The target is a bacterial DUF433 domain-containing protein.

Target sequence: MLVLTPKSYVEYRNDAYWVEGTRISLDSIVYTFRQGLSPESIVQSFPLLTLEQVYGAIAFYLANCTEIDAYLAAEEAAFDSMPQPLQASDPDLHNKLVAAKVARQQL

Starting nanobody binder, numbered sequentially: QLQLVESGGGLVQAGGSMRLSCAASGSTFFHISGWHRQAPGKQRELVAAIRFDRTKYDDSVKGRFTISRDNTKNTVYLQMNSLKVEDTAVYYCARELSDAREYLVYWGQGTQVTVSS

The two are predicted to dock like this:
Amino acid sequence: MLVLTPKSYVEYRNDAYWVEGTRISLDSIVYTFRQGLSPESIVQSFPLLTLEQVYGAIAFYLANCTEIDAYLAAEEAAFDSMPQPLQASDPDLHNKLVAAKVARQQL
Amino acid sequence: QLQLVESGGGLVQAGGSMRLSCAASGSTFFHISGWHRQAPGKQRELVAAIRFDRTKYDDSVKGRFTISRDNTKNTVYLQMNSLKVEDTAVYYCARELSDAREYLVYWGQGTQVTVSS
């Protein structure tokens, strides 16, 4: 009889927790779960996730509530103290590219 | 290809209200979303930002503007109440995707808001 290999649903990378192998943060799953949404409802907001991945992330959270709640509170405090969010790109370059695209469509 | 589709805007009298919308194509999740505005001859400035249920506002709009989101429509909203002539600007939706290796900010085309006295 084969013994099934345990599966990981959450990974830590780049100083954050993620659903394993995805760009979907654990934060996203936990906040929707805290709102009282079922895993079936949550997966509707994340079409790239499976129901298995959503349940796995919730199970990870429930197993690690104290540590993850502290992590989430720290992320909230970081956002609250951030003077200028949304600065990662050059908005002038972006606006140039958008304007060029609109101009081409109008020709 | 990911696109932000802005809607709302136009002409409104001072004291009026208006709602801007910014929908993203597809199912990409953005952890921070918000608006900047740029008035003629001025630098672009942050108006509002939202991360989950946490919000930030420029002091000039606090109490008058409300940012919110609807994840099922992949859309963020800016409700603008008690509008003033000084709110006249082009409003740009901005939404940030956090990748494991980099942060990427996507910008909308801009939406003109004109407040007349």
């Amino acid at each position: 009889m084969l013994v099934l290999t345990p599966k990981s649903y959450v990974e830590y990378r780049n100083d954050a927790y993620w659903v394993e192998g995805t760009r979907i943060s654990l934060d996203s799953i936990v906040y929707t779960f805290r709102q009282g949404l079922s895993p079936e409802s949550i997966v509707q907001s994340f079409p790239l996730l499976t129901l298995e991945q959503v349940y796995g992330a919730i199970a990870f959270y429930l197993a690690n509530c104290t540590e993850i709640d502290a992590y989430l509170a720290a992320e909230e405090a970081a956002f609250d103290s951030m003077p200028q969010p949304l600065q990662a790109s050059d908005p002038d370059l972006h606006n140039k590219l958008v304007a060029a695209k609109v101009a081409r469509q109008q020709l | 290809q990911l696109q932000l589709v802005e809607s709302g805007g136009g002409l409104v009298q001072a004291g009026g209200s208006m709602r801007l919308s910014c929908a993203a194509s597809g199912s990409t999740f953005f952890h921070i979303s918000g608006w900047h505005r740029q008035a003629p001859g001025k630098q672009r400035e942050l108006v509002a930002a939202i991360r989950f249920d946490r919000t930030k506002y420029d002091d000039s709009v606090k109490g008058r503007f409300t940012i919110s989101r609807d994840n099922t429509k992949n859309t963020v909203y800016l409700q603008m109440n008690s509008l003033k002539v000084e709110d006249t600007a082009v409003y740009y939706c901005a939404r940030e995707l956090s990748d494991a290796r980099e942060y990427l900010v996507y910008w909308g085309q801009g939406t003109q808001v004109t407040v007349s006295s």

All structures and binding effects described here are computed predictions, not laboratory measurements.

## Mutant 1

The edit p.Phe29Tyr adds a hydroxyl to a ring in the binder's CDR1 loop that rests against target Ser28 and Phe46. Does the mutant bind more or less avidly than the starting design?

Prediction: About equally avidly, so the edit is not kept. The tyrosine adds a hydrogen bond to target Ser28 and reaches Ile24, but binder Ser27 leaves target Pro47, perhaps offsetting the gain.

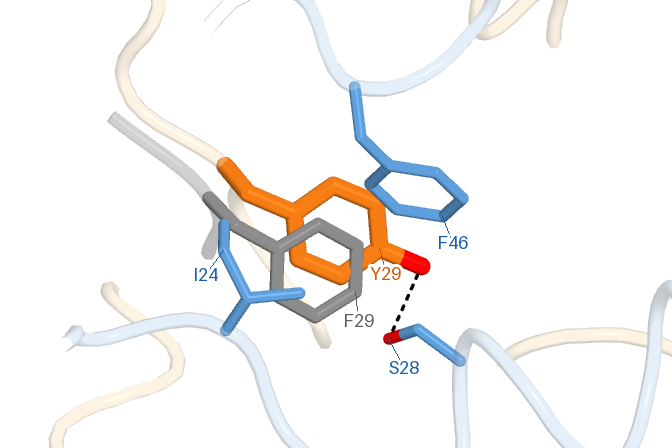
The p.Phe29Tyr site, with the old side chain gray, the new one orange, and target Ile24, Ser28 and Phe46 blue. Here and below, any dashes link polar atoms that lie close in one sampled model; the text counts only contacts that most of the models share.

## Mutant 2

This mutant combines p.Ser27Phe, p.Ser33Phe, p.Thr55Val and p.Val105Phe. Binder Ser27 touches target Pro47, binder Val105 meets target Leu86 and Ala88, and the other two make little contact. Is this an upgrade or a downgrade?

Prediction: A downgrade. The binder docks differently, and no new phenylalanine finds a firm contact, suggesting that the added bulk fits poorly.

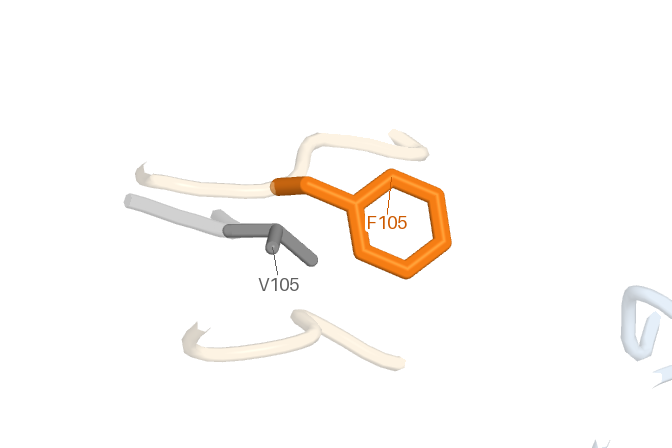
The p.Val105Phe site, with the old binder overlaid on the new pose and no target residue near enough to draw.

## Mutant 3

In CDR3, p.Asp99Arg reverses the charge of a residue salt-bridged to target Arg23. Would you expect it to keep, gain or lose binding?

Prediction: Likely to lose binding. The binder shifts, and its new arginine only grazes target Asp15 and the C-terminal region. Repulsion from target Arg23 is a plausible cause.

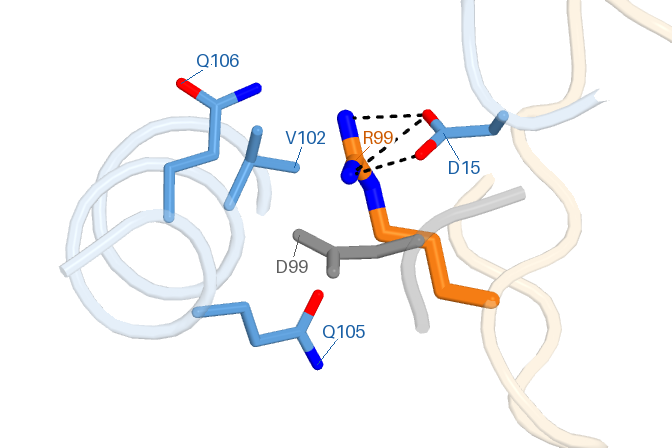
An overlay of p.Asp99Arg with target Asp15, Val102, Gln105 and Gln106.

## Mutant 4

Here p.Ala49Gln and p.Phe52Arg in CDR2 join p.Arg95Leu and p.Glu96Tyr in CDR3. Binder Phe52 lies against target Asp27, Ser28 and Tyr31, while the others skim the area around target Leu86. Is the set affinity-enhancing, affinity-reducing or neutral?

Prediction: Strongly affinity-reducing. No reliable complex emerges. Replacing a packed ring with a charge may contribute, but the edits cannot be separated.

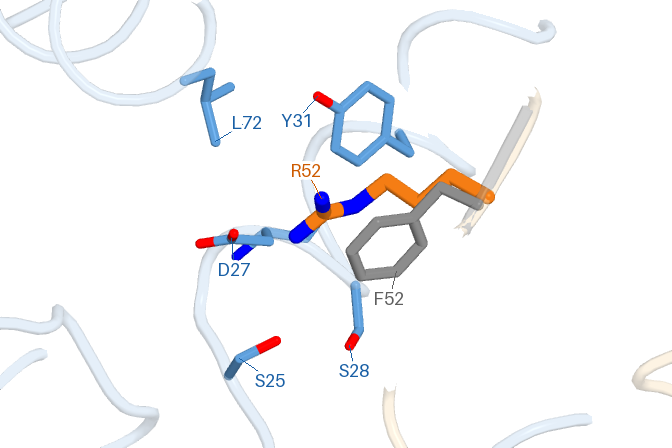
An overlay of p.Phe52Arg with target Asp27, Ser28 and Tyr31.

## Mutant 5

The edit p.Arg54Thr shortens a CDR2 residue that touches target Glu76 and Phe79 and forms a salt bridge with Asp80. What is your verdict?

Prediction: Neutral; binding is about flat. The threonine retains only target Phe79, and as the binder shifts, its Arg51 loses target Glu75. These salt bridges appear dispensable.

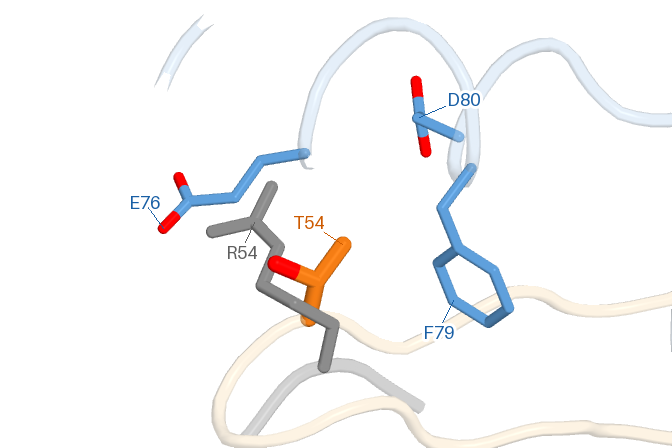
The p.Arg54Thr site with target Glu76, Phe79 and Asp80.

## Mutant 6

The edits are p.Ser33His, p.Asp53Thr, p.Lys56Asp and p.Ser98Gly. Binder Lys56 hydrogen-bonds to the target backbone at Phe79, Asp80 and Met82, binder Asp53 sits near target Glu76, and both serines are peripheral. Does this mutant bind more or less avidly?

Prediction: Far less avidly, with no dependable placement. Aspartate cannot donate the lysine's hydrogen bonds, making that edit a suspect, though an unproven one.

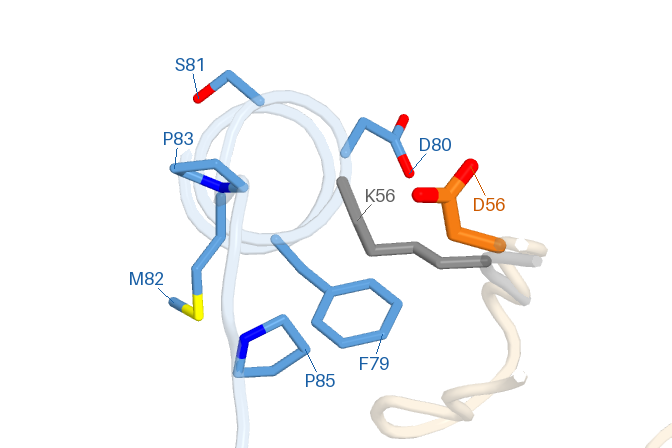
An overlay of p.Lys56Asp with target Phe79, Asp80, Met82 and Pro85.

## Mutant 7

In CDR2, p.Arg51Tyr replaces an arginine that pairs with target Asp27 and Glu75 and leans on Phe79. Is it an upgrade or a downgrade?

Prediction: Neither; a sideways move. The tyrosine hydrogen-bonds to target Asp27 and lies along Glu75, Glu76 and Phe79. Together with new contacts elsewhere, this may compensate for the lost salt bridges.

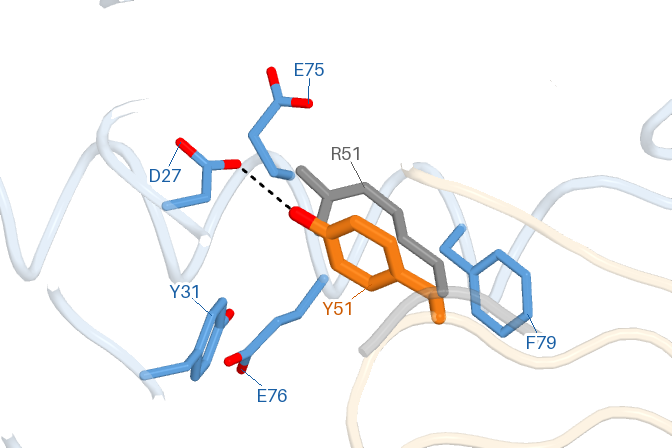
The p.Arg51Tyr site with target Asp27, Glu75, Glu76 and Phe79.

## Mutant 8

With p.Ile50Thr, a CDR2 residue that only brushes target Phe79 becomes smaller and polar. Does the mutant keep, gain or lose binding?

Prediction: Likely to keep it. The threonine is just as marginal to the interface, which probably explains the tolerance. Elsewhere, binder Thr72 picks up target Ser45.

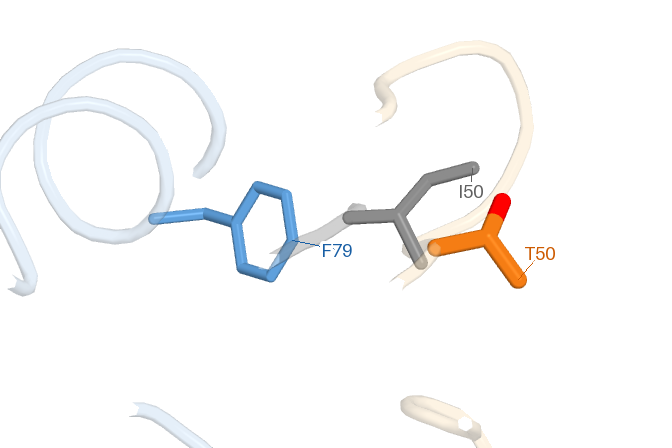
The p.Ile50Thr site with target Phe79.

## Mutant 9

This mutant carries p.Phe29Ile, p.Phe52Leu, p.Ala94Leu and p.Arg101Gly. Both original rings touch target Ser28, the alanine meets target Leu86, and the arginine grazes target Asn14. How would you classify the effect on affinity?

Prediction: Affinity-reducing. The binder's position becomes uncertain. Branched side chains may substitute poorly for flat rings, although no edit is isolated here.

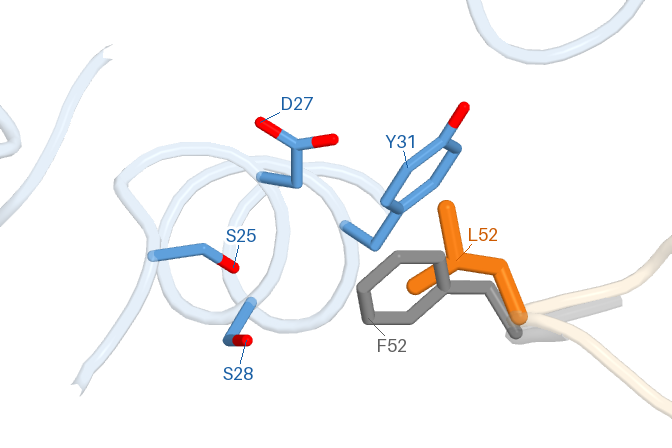
An overlay of p.Phe52Leu with target Ser25, Asp27, Ser28 and Tyr31.

## Mutant 10

Alone, p.Phe52Met swaps the ring against target Asp27, Ser28 and Tyr31 for a flexible hydrophobic chain. What verdict would you give?

Prediction: Unfavourable; binding goes down, and the starting design remains the best design so far. No convincing bound arrangement appears, suggesting that this patch needs aromatic shape as well as hydrophobicity.

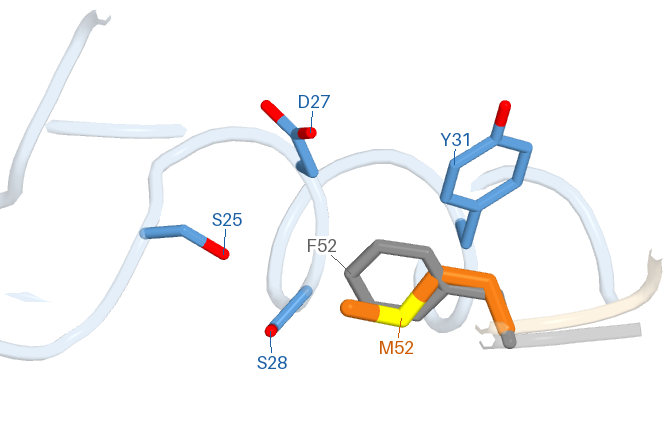
The p.Phe52Met site with target Ser25, Asp27, Ser28 and Tyr31.

## Mutant 11

The edit p.Ala100Gly removes a methyl group from a CDR3 residue whose backbone hydrogen-bonds to target Asn14. Does the mutant bind more or less avidly?

Prediction: More avidly, making it the best design so far, and the edit is carried forward. The glycine only skims target Asn14 and Trp18. Binder Asp99 takes over the backbone bond to target Asn14 but loses its salt bridge to Arg23. Glycine's flexibility may let the loop settle better; the contacts alone do not explain the gain.

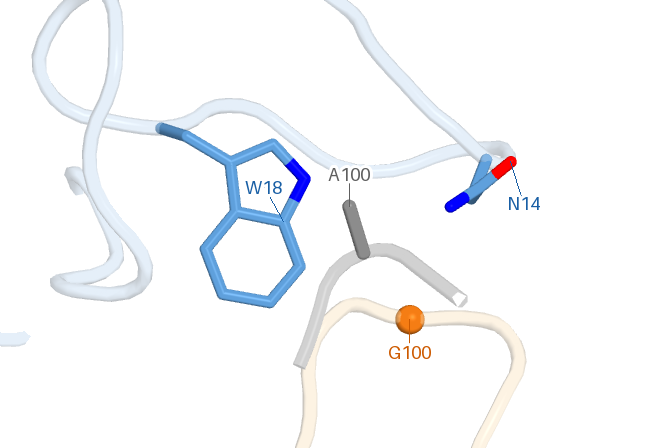
An overlay of p.Ala100Gly with target Asn14 and Trp18.

## Mutant 12

Next come p.Ser27Asn, p.Phe52Met, p.Lys56Ser and p.Ser98Tyr. In that order, the old residues touch target Pro47 and Leu48, cover the target's Tyr31 patch, bond to its backbone around Asp80, and brush its Trp18 and Arg23. Is this an upgrade or a downgrade?

Prediction: A large downgrade, without a trustworthy docking. The methionine is already harmful alone, and losing the lysine's reach may compound the damage.

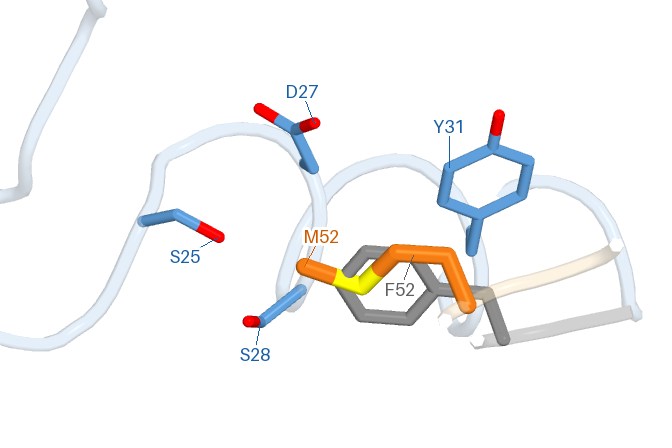
An overlay of p.Phe52Met with target Ser25, Asp27, Ser28 and Tyr31.

## Mutant 13

The edit p.Asp99Tyr replaces the aspartate that now rests on target Arg23 and bonds through its backbone to target Asn14. Should the mutant keep, gain or lose binding?

Prediction: Likely to lose a great deal. The tyrosine hardly reaches target Asn14, although binder Arg101 gains a salt bridge to target Asp15. As with arginine here, a bulky, non-acidic residue seems ill-suited to the spot.

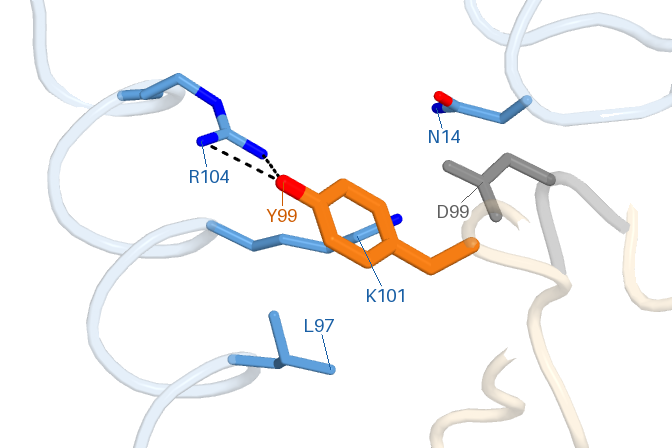
An overlay of p.Asp99Tyr with target Asn14, Leu97, Lys101 and Arg104.

## Mutant 14

This set comprises p.Thr28Val, p.Phe29Tyr, p.Leu97Ala and p.Leu104Tyr. The threonine has no stable partner, the phenylalanine meets target Ser28 and Phe46, and both leucines lightly touch target Arg23. Is it affinity-enhancing, affinity-reducing or neutral?

Prediction: Strongly affinity-reducing. Binder Tyr29 adds contacts with target Thr32 and Ser45, but the binder shifts and loses bonds to target Glu75 and Asn14. Since p.Phe29Tyr alone is neutral in mutant 1, the other edits are likelier causes; perhaps the leucines support CDR3's shape.

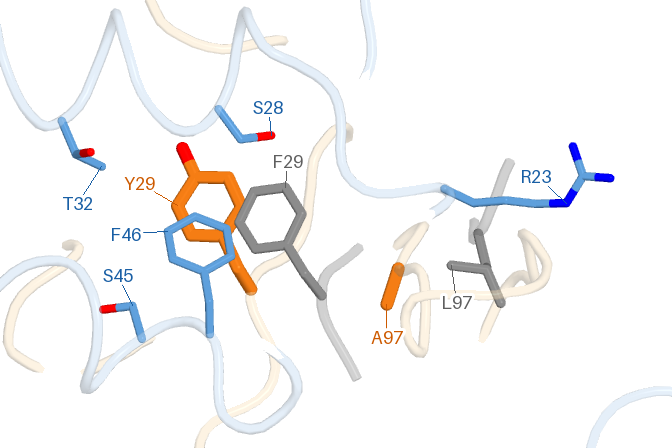
The p.Phe29Tyr and p.Leu97Ala sites with target Arg23, Ser28, Thr32, Ser45 and Phe46.

## Mutant 15

In CDR2, p.Asp53Gly removes a negative charge close to the similarly charged target Glu76. What is your verdict?

Prediction: Neutral; binding is about flat, and the edit is dropped. The glycine makes no lasting contact, while binder Arg54 gains a salt bridge to target Glu76. Any repulsion from the aspartate is probably minor.

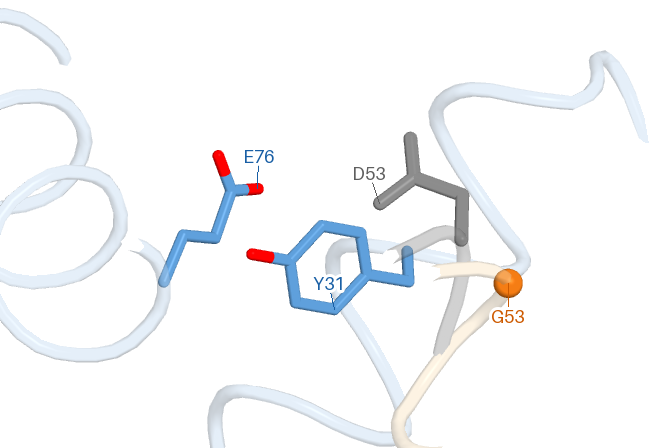
The p.Asp53Gly site with target Tyr31 and Glu76.

## Mutant 16

The edits are p.Phe29Tyr, p.Phe52Tyr, p.Asp53Glu and p.Ser98Thr. The old rings flank target Ser28, the aspartate lies near target Glu76, and the serine skims target Trp18 and Arg23. Does this mutant bind more or less avidly?

Prediction: More avidly, so all four edits join the best design so far. Binder Tyr52 preserves the ring's packing and adds a hydrogen bond to target Ser25. Binder Glu53 reaches target Tyr31, binder Tyr29 meets target Ile24, Phe46 and Pro47, and binder Thr98 stays peripheral. Extending contacts while retaining the rings may help, but no single edit can take the credit.

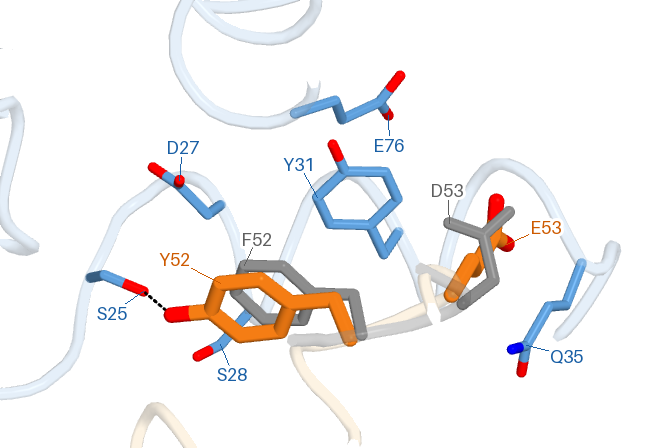
The p.Phe52Tyr and p.Asp53Glu sites with target Ser25, Asp27, Ser28, Tyr31 and Glu76.

## Mutant 17

The edit p.Val105Trp enlarges a CDR3 residue that sits against target Leu86. Is it an upgrade or a downgrade?

Prediction: A downgrade. The tryptophan reaches target Met82 and Pro85 and makes a backbone hydrogen bond to His94. However, the binder shifts: its Ile32 and His36 leave target Leu86, and its Leu46 leaves target Pro85. The bulk probably disrupts more than it adds.

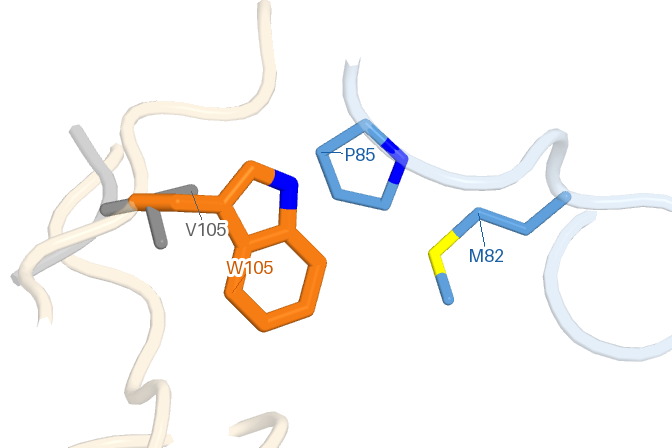
An overlay of p.Val105Trp with target Met82 and Pro85.

## What the predictions favor

The best design overall is mutant 16, carrying p.Phe29Tyr, p.Phe52Tyr, p.Asp53Glu, p.Ser98Thr and p.Ala100Gly. It is predicted to bind far better than the start, with moderate confidence in its interface.

Final sequence: QLQLVESGGGLVQAGGSMRLSCAASGSTYFHISGWHRQAPGKQRELVAAIRYERTKYDDSVKGRFTISRDNTKNTVYLQMNSLKVEDTAVYYCARELTDGREYLVYWGQGTQVTVSS

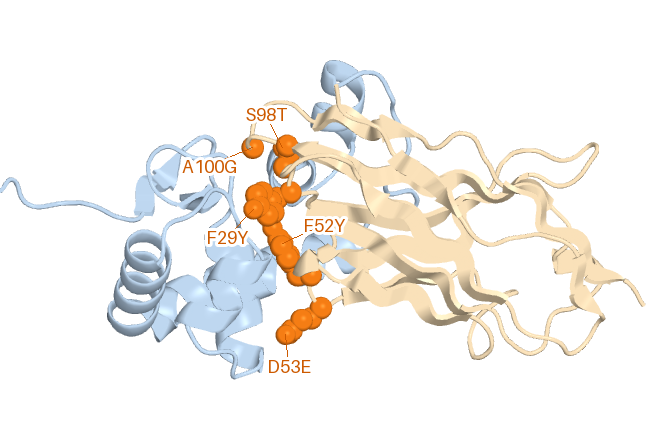
The final complex, with the target pale blue, the binder pale orange and the changed side chains as orange spheres.

The predictions favor aromatic rings at binder positions 29 and 52, facing target Phe46 and Tyr31 respectively, with the clearest evidence at 52. They also favor binder Asp99 beside target Arg23 and Asn14, followed by a glycine. Binder Lys56 appears worth keeping as a donor to the target backbone, though it is never edited alone. Around target Leu86, they favor the existing fit of binder Ile32, His36, Ala94 and Val105.

Binder positions 50, 51, 53 and 54 tolerate the single edits tried. The changes to avoid are removing the ring at 52, placing a large or positive residue at 99, and adding aromatic bulk at 105.